# Mutating an antibody against an IrrE N-terminal-like domain

The target was an IrrE N-terminal-like domain-containing protein from Streptosporangium, and the sequence used may be just one domain of it. The antibody's site spanned a loop at the target's N-terminus and a set of helices further along the chain.

Target sequence: MRLPVQDGGWDRSPGVYDPVARRIGVGTVPSPSVSVCGHELGHACDHMDGFPSRAQLWAGLHRQCADHLASPYREDAGELFAECFACVLTRRVTRLIRLLGDEARAEGVYHWLSGRYGIG

The binder was an antibody Fv, made of the variable domains of a heavy chain (HC) and a light chain (LC).

Starting design: VH: QVQLQESGGGLVQPRGSLKLSCAASGFTFKYQVMNWVRQAPGKGLEWVARIRSKSKNYATYYADSVRDRFTISRDDSQSMLYLQMNNLKTEDTGIYYCVRQNALTGFDYWGQGTTLTVSS VL: DIQLTQSPSSLAVSAGEKVTMNCKSSQNLLDSDYGLSALAWYRQKPGQSPKLLIYWASNRASGVPDRFTGSGSGTDFTLTISSVQAEDLAVYYCKQSVSGPTFGGGTKLEIK

Every structure and binding change here is a computer prediction, with no experimental observation behind it. Residues are numbered sequentially along each chain, not by an antibody scheme. Binder residues carry HC or LC, and unprefixed residues belong to the target.

At the start, the HC loops lay against the target's Glu103, Glu107, His111 and Trp112, while the first LC loop, CDR-L1, reached Arg12 and the helix from Gln56 to Arg63. Each trial mutated the best design so far, called the template, and was compared with it.

1. HC R100K made predicted binding much weaker. In the template, HC Arg100 in CDR-H3 packed against His111 and hydrogen-bonded to it. Lysine kept the positive charge, but no reliable pose emerged for the variant. Arginine ends in a broad, flat group that can lie against a ring, whereas lysine ends in a compact amine, so shape may have mattered more than charge.

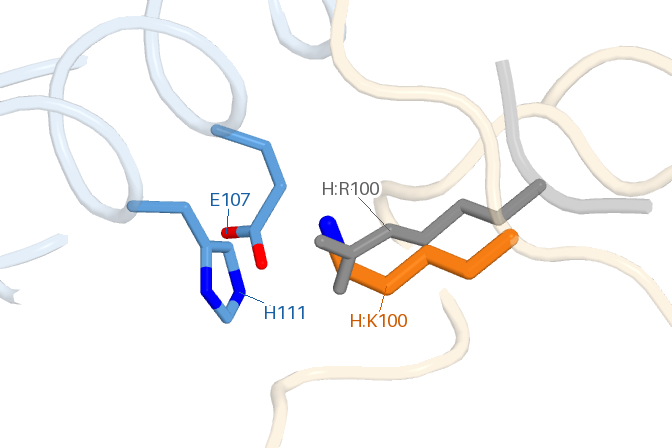
HC R100K beside Glu107 and His111, with the old side chain in gray, the new one in orange and target residues in blue. These views use one predicted model apiece and draw its polar contacts as dashes; the text follows the consensus of the predictions, so the two can differ.

2. With HC L104W + LC S99D, computed binding went down sharply. HC Leu104 in CDR-H3 had rested on Gly108, Val109 and Trp112, while LC Ser99 in CDR-L3 only grazed Arg2 and Leu3. The variant could not be placed on the target with confidence. Tryptophan may have been too bulky for the leucine's spot on the helix, though the added negative charge could also have been responsible.

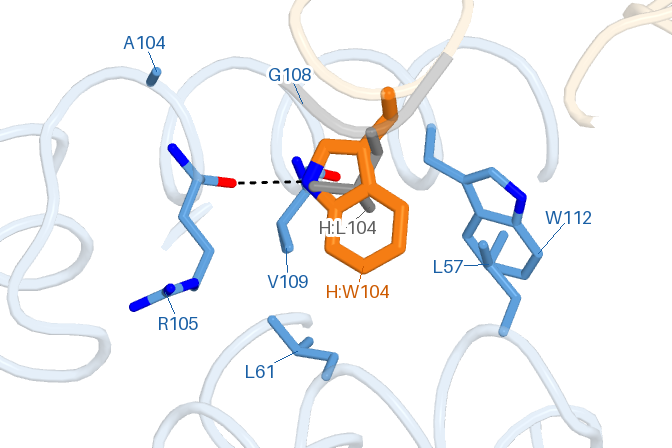
HC L104W with nearby target residues, including Gly108, Val109 and Trp112.

3. LC Y34L + LC S99L was predicted to destabilize the complex severely. LC Tyr34 in CDR-L1 had spread across Gly9, Leu57, Gly60 and Leu61, and after the mutations the binding geometry was uncertain. Leucine is hydrophobic but lacks tyrosine's flat face and reach, which could explain the loss. However, LC Ser99 had now changed in both this pair and the previous one, so it remained a suspect too.

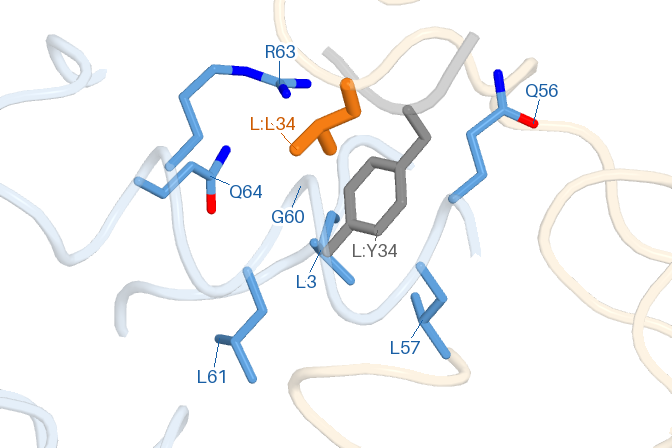
LC Y34L and the target helix bearing Leu57, Gly60, Leu61 and Gln64.

4. The modelled interaction got stronger with LC L36M. The leucine in CDR-L1 had packed against Gln56, and methionine kept that contact while also reaching Leu57. Elsewhere, HC Leu104 gained packing on Leu57 and LC Tyr34 formed a hydrogen bond to Gln64. A longer, unbranched side chain probably settled more easily along this helix. The variant became the template.

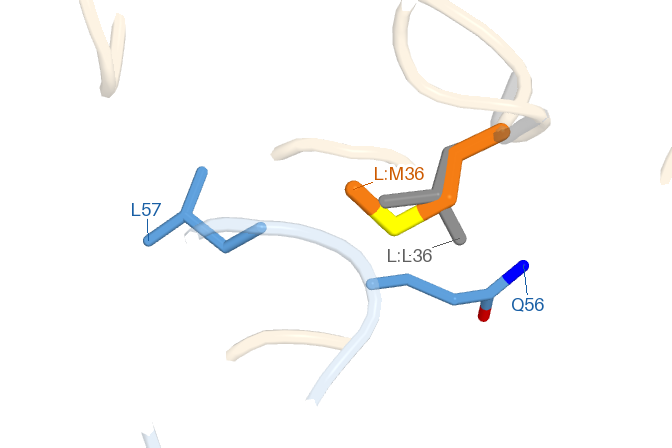
LC L36M next to Gln56 and Leu57.

5. HC Y31D + HC Q32T left predicted binding far weaker. Both positions lie in CDR-H1, where HC Tyr31 had covered Val93, Ile97, Glu103 and Glu107, and HC Gln32 had hydrogen-bonded to Glu107 and His111. No dependable pose was found. Aspartate would remove the ring from a hydrophobic patch and put a negative charge near the glutamates, a plausible cause, but this trial could not separate the two mutations.

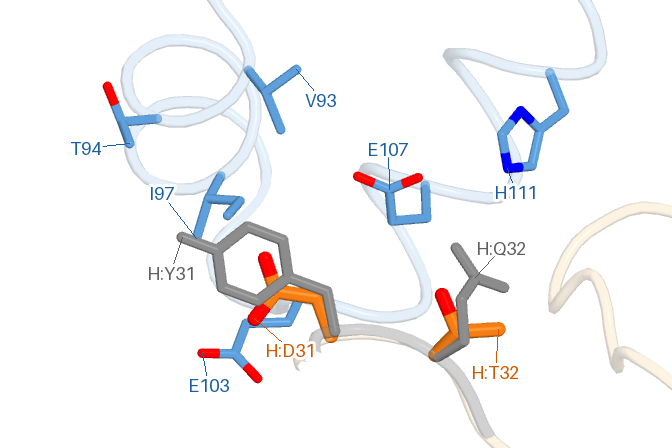
HC Y31D + HC Q32T laid onto the template's pose, near Val93, Ile97, Glu103, Glu107 and His111.

6. Computed binding went down with HC Q32R. The arginine still packed on Glu107 and formed a salt bridge with it, replacing glutamine's hydrogen bonds to Glu107 and His111. Meanwhile, HC Arg100 lost its hold on His111, and HC Asn102 lost its hydrogen bond to the Gly108 backbone. A long, positive side chain here seems to have disturbed CDR-H3, costing more than the salt bridge returned.

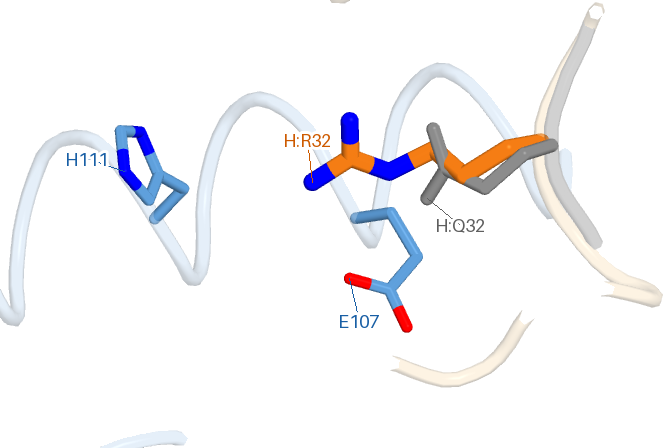
HC Q32R near Glu107 and His111, with the old binder laid onto the new pose.

7. HC Q32T + HC T105M was predicted to stabilize the complex. HC Thr32 gave up glutamine's hydrogen bonds and only brushed Glu107. In CDR-H3, HC Met105 packed on Trp112, which the threonine had hardly reached. The pose shifted, letting HC Thr28 hydrogen-bond to Glu107 and LC Asp33 pack on Gln64. Methionine suits an aromatic surface, but neither mutation was tested alone. Both were carried forward, and the tolerance for HC Thr32 pointed to HC Y31D as the likelier problem in trial 5.

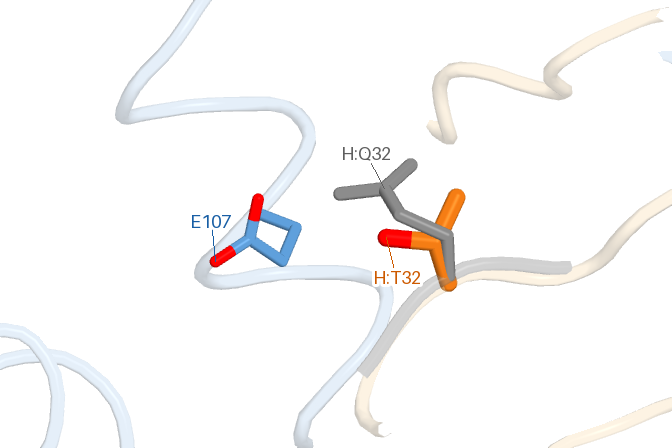
HC Q32T beside Glu107, with the old binder laid onto the new pose.

8. LC D31M greatly weakened the modelled interaction. LC Asp31 in CDR-L1 had formed a salt bridge with Arg12, whereas methionine found no lasting contact with the target. The pose moved, and LC Tyr34 came away from Leu57 and Leu61. The charge pair therefore appeared to do more than attract: it may also have held the loop where its tyrosine could reach the helix.

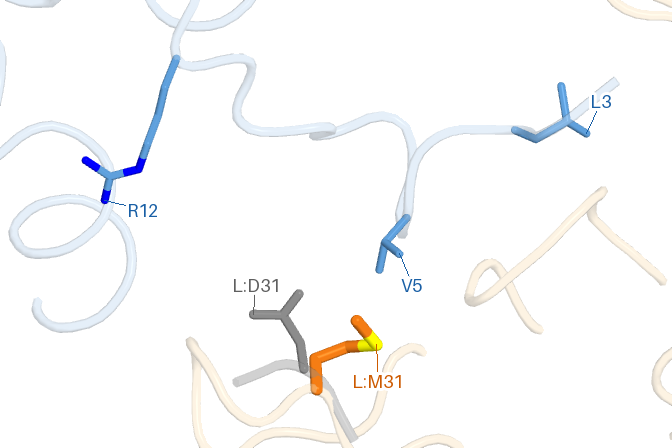
LC D31M with Leu3, Val5 and Arg12.

9. Predicted binding was weaker with HC S55R + LC S32L. In CDR-H2, serine's hydrogen bond to Glu103 gave way to a salt bridge, and the arginine also packed on Glu103 and Asp18. LC position 32 had no persistent target contact before or after. As the pose shifted, HC Phe27 gained packing on His111 and LC Asp33 lost its packing on Gln64. These contacts did not clearly explain the decline, and either mutation could have caused it.

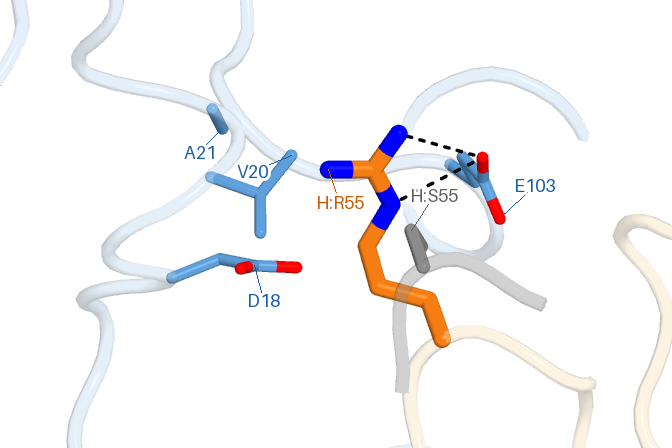
HC S55R near Asp18, Val20, Ala21 and Glu103.

10. LC D33P sent computed binding steeply down. The aspartate in CDR-L1 had made a salt bridge with Arg12, packed on Gln64 and hydrogen-bonded through its backbone to Arg63. The proline variant had no trustworthy pose. Besides removing the charge, proline restricts the backbone and lacks an amide hydrogen, so it may have distorted a loop that carried much of the interface.

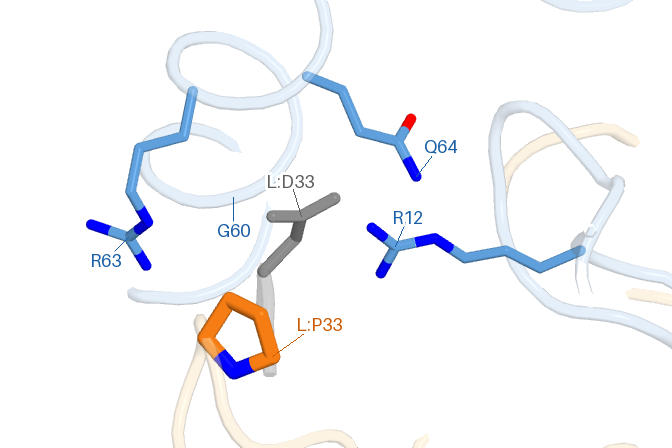
LC D33P laid onto the template's pose, with Arg12, Gly60, Arg63 and Gln64.

11. HC T28R made the modelled interaction stronger. The threonine in CDR-H1 had offered a hydrogen bond to Glu107. Arginine formed both a salt bridge and a backbone hydrogen bond with that glutamate, and packed against Val93, Glu107 and Tyr110. The pose adjusted, at the cost of HC Tyr31 packing on Glu107 and HC Leu104 packing on Gly108. From here, arginine apparently could use both its charge and its length, and unlike in trial 6, HC Arg100 kept its contacts. This became the template.

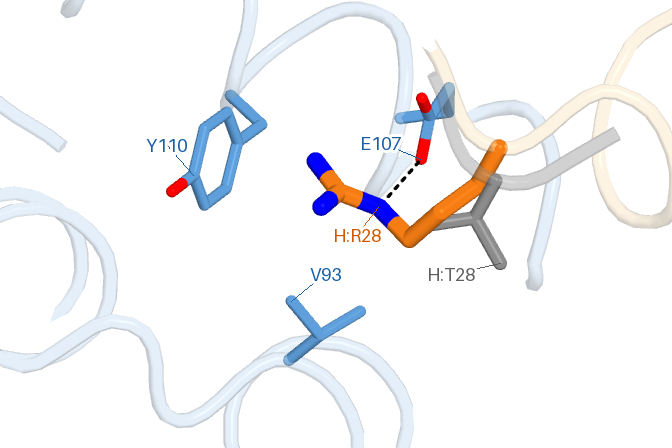
HC T28R with Val93, Glu107 and Tyr110.

12. Computed binding went up with LC D33I + LC G35Q. By this stage LC Asp33 retained only its backbone hydrogen bond to Arg63. Isoleucine kept that bond and added packing on Arg12, Arg63 and Gln64, whose long side chains offer nonpolar surface despite their polar tips. LC Gln35 preserved glycine's backbone hydrogen bond to Gln56. The pose shifted, and HC Arg100 lost its hydrogen bond to His111 but still packed there. The new packing was a plausible source of the gain, although the mutations were only tested together. Both joined the template, suggesting that proline's problem in trial 10 went beyond lost charge.

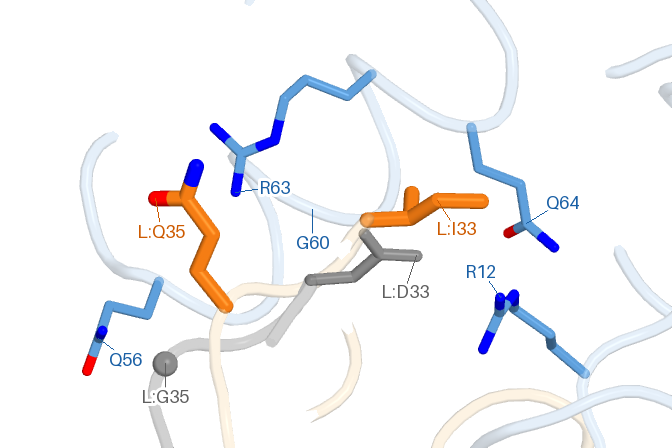
LC D33I + LC G35Q among Arg12, Gln56, Gly60, Arg63 and Gln64.

13. HC R50Y + HC G106I was predicted to destabilize the complex substantially. HC Arg50 in CDR-H2 had been in only marginal contact with Asp11, as had HC Gly106 in CDR-H3 with Trp10, yet the variant yielded no convincing pose. Such slight contacts did not account for the result. Perhaps the new side chains crowded the antibody's own loops.

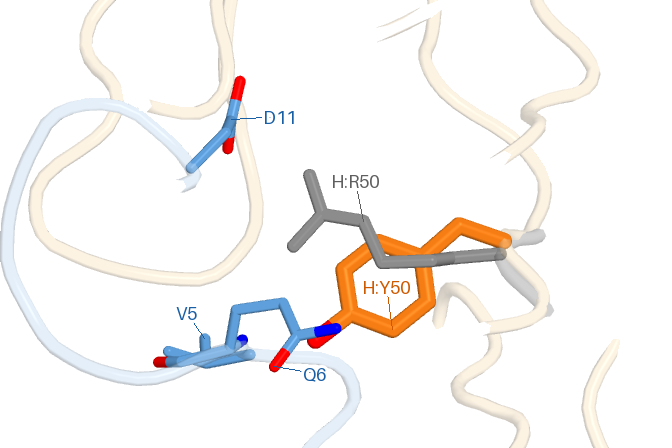
HC R50Y laid onto the template's pose, near Val5, Gln6 and Asp11.

14. With HC Y31T, predicted binding was much weaker. Tyrosine had packed on Val93, Ile97 and Glu103. Threonine still touched Glu103 and gained packing and a hydrogen bond with Glu107, but left the hydrophobic pair uncovered. HC Arg28 also lost its backbone hydrogen bond to Glu107 and its packing on Tyr110, while HC Arg100 regained its hydrogen bond to His111. The new polar contacts apparently could not replace the ring, consistent with trial 5.

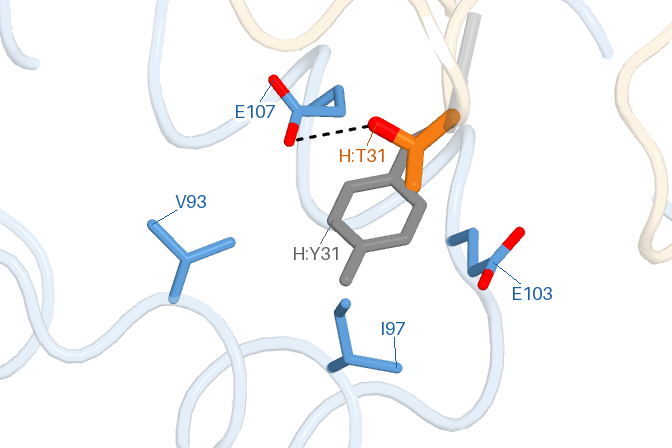
HC Y31T with Val93, Ile97, Glu103 and Glu107.

15. LC Y34V made the modelled interaction far weaker. In this template, LC Tyr34 packed on Arg12, Leu57, Gly60, Leu61 and Gln64, and hydrogen-bonded to Gln64. With valine, the complex could not be modelled confidently. A short aliphatic side chain probably could not span that surface, and this single mutation supported the suspicion raised by leucine in trial 3.

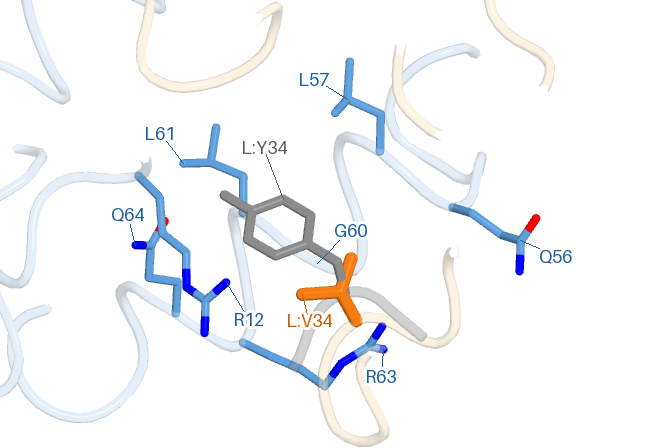
LC Y34V laid onto the template's pose, near Arg12, Leu57, Gly60, Leu61 and Gln64.

The best design was the one from trial 12, carrying HC T28R + HC Q32T + HC T105M + LC D33I + LC G35Q + LC L36M. Its interface was modelled with confidence, and its predicted binding was far stronger than the starting design's.

Final design: VH: QVQLQESGGGLVQPRGSLKLSCAASGFRFKYTVMNWVRQAPGKGLEWVARIRSKSKNYATYYADSVRDRFTISRDDSQSMLYLQMNNLKTEDTGIYYCVRQNALMGFDYWGQGTTLTVSS VL: DIQLTQSPSSLAVSAGEKVTMNCKSSQNLLDSIYQMSALAWYRQKPGQSPKLLIYWASNRASGVPDRFTGSGSGTDFTLTISSVQAEDLAVYYCKQSVSGPTFGGGTKLEIK

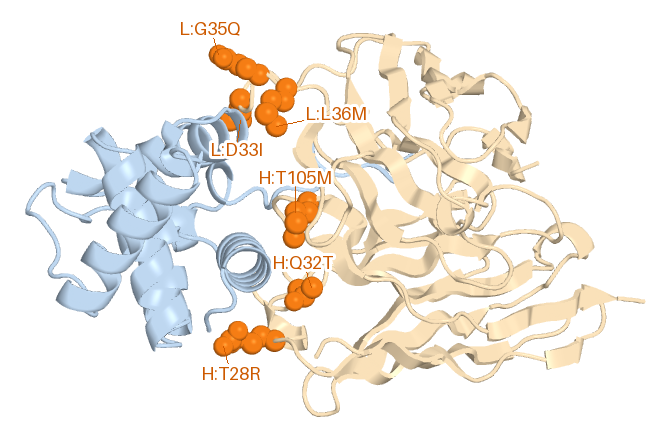
The final complex, with the target in pale blue, the binder in pale orange and side chains that differ from the start as orange spheres.

For this target, the predictions favor an aromatic anchor on each chain: HC Tyr31 over Val93 and Ile97, and LC Tyr34 over Leu57, Gly60 and Leu61. They favor well-placed charges, with LC Asp31 facing Arg12 and HC Arg28 facing Glu107, and arginine over lysine at HC position 100, against His111. Around these, they favor nonpolar packing, clearly for LC Met36 on Gln56 and Leu57. HC Met105 on Trp112 and LC Ile33 beside Arg63 and Gln64 fit that pattern, though each came with a partner mutation.

The predictions argue against shrinking either tyrosine, removing the charge at LC position 31 or putting proline at LC position 33. Bulkier residues at HC positions 104 and 106 and tyrosine at HC position 50 deserve caution, though they were tried only in pairs. An arginine near a glutamate was not enough by itself: at HC position 32, and in a pair at HC position 55, it made a salt bridge while predicted binding weakened.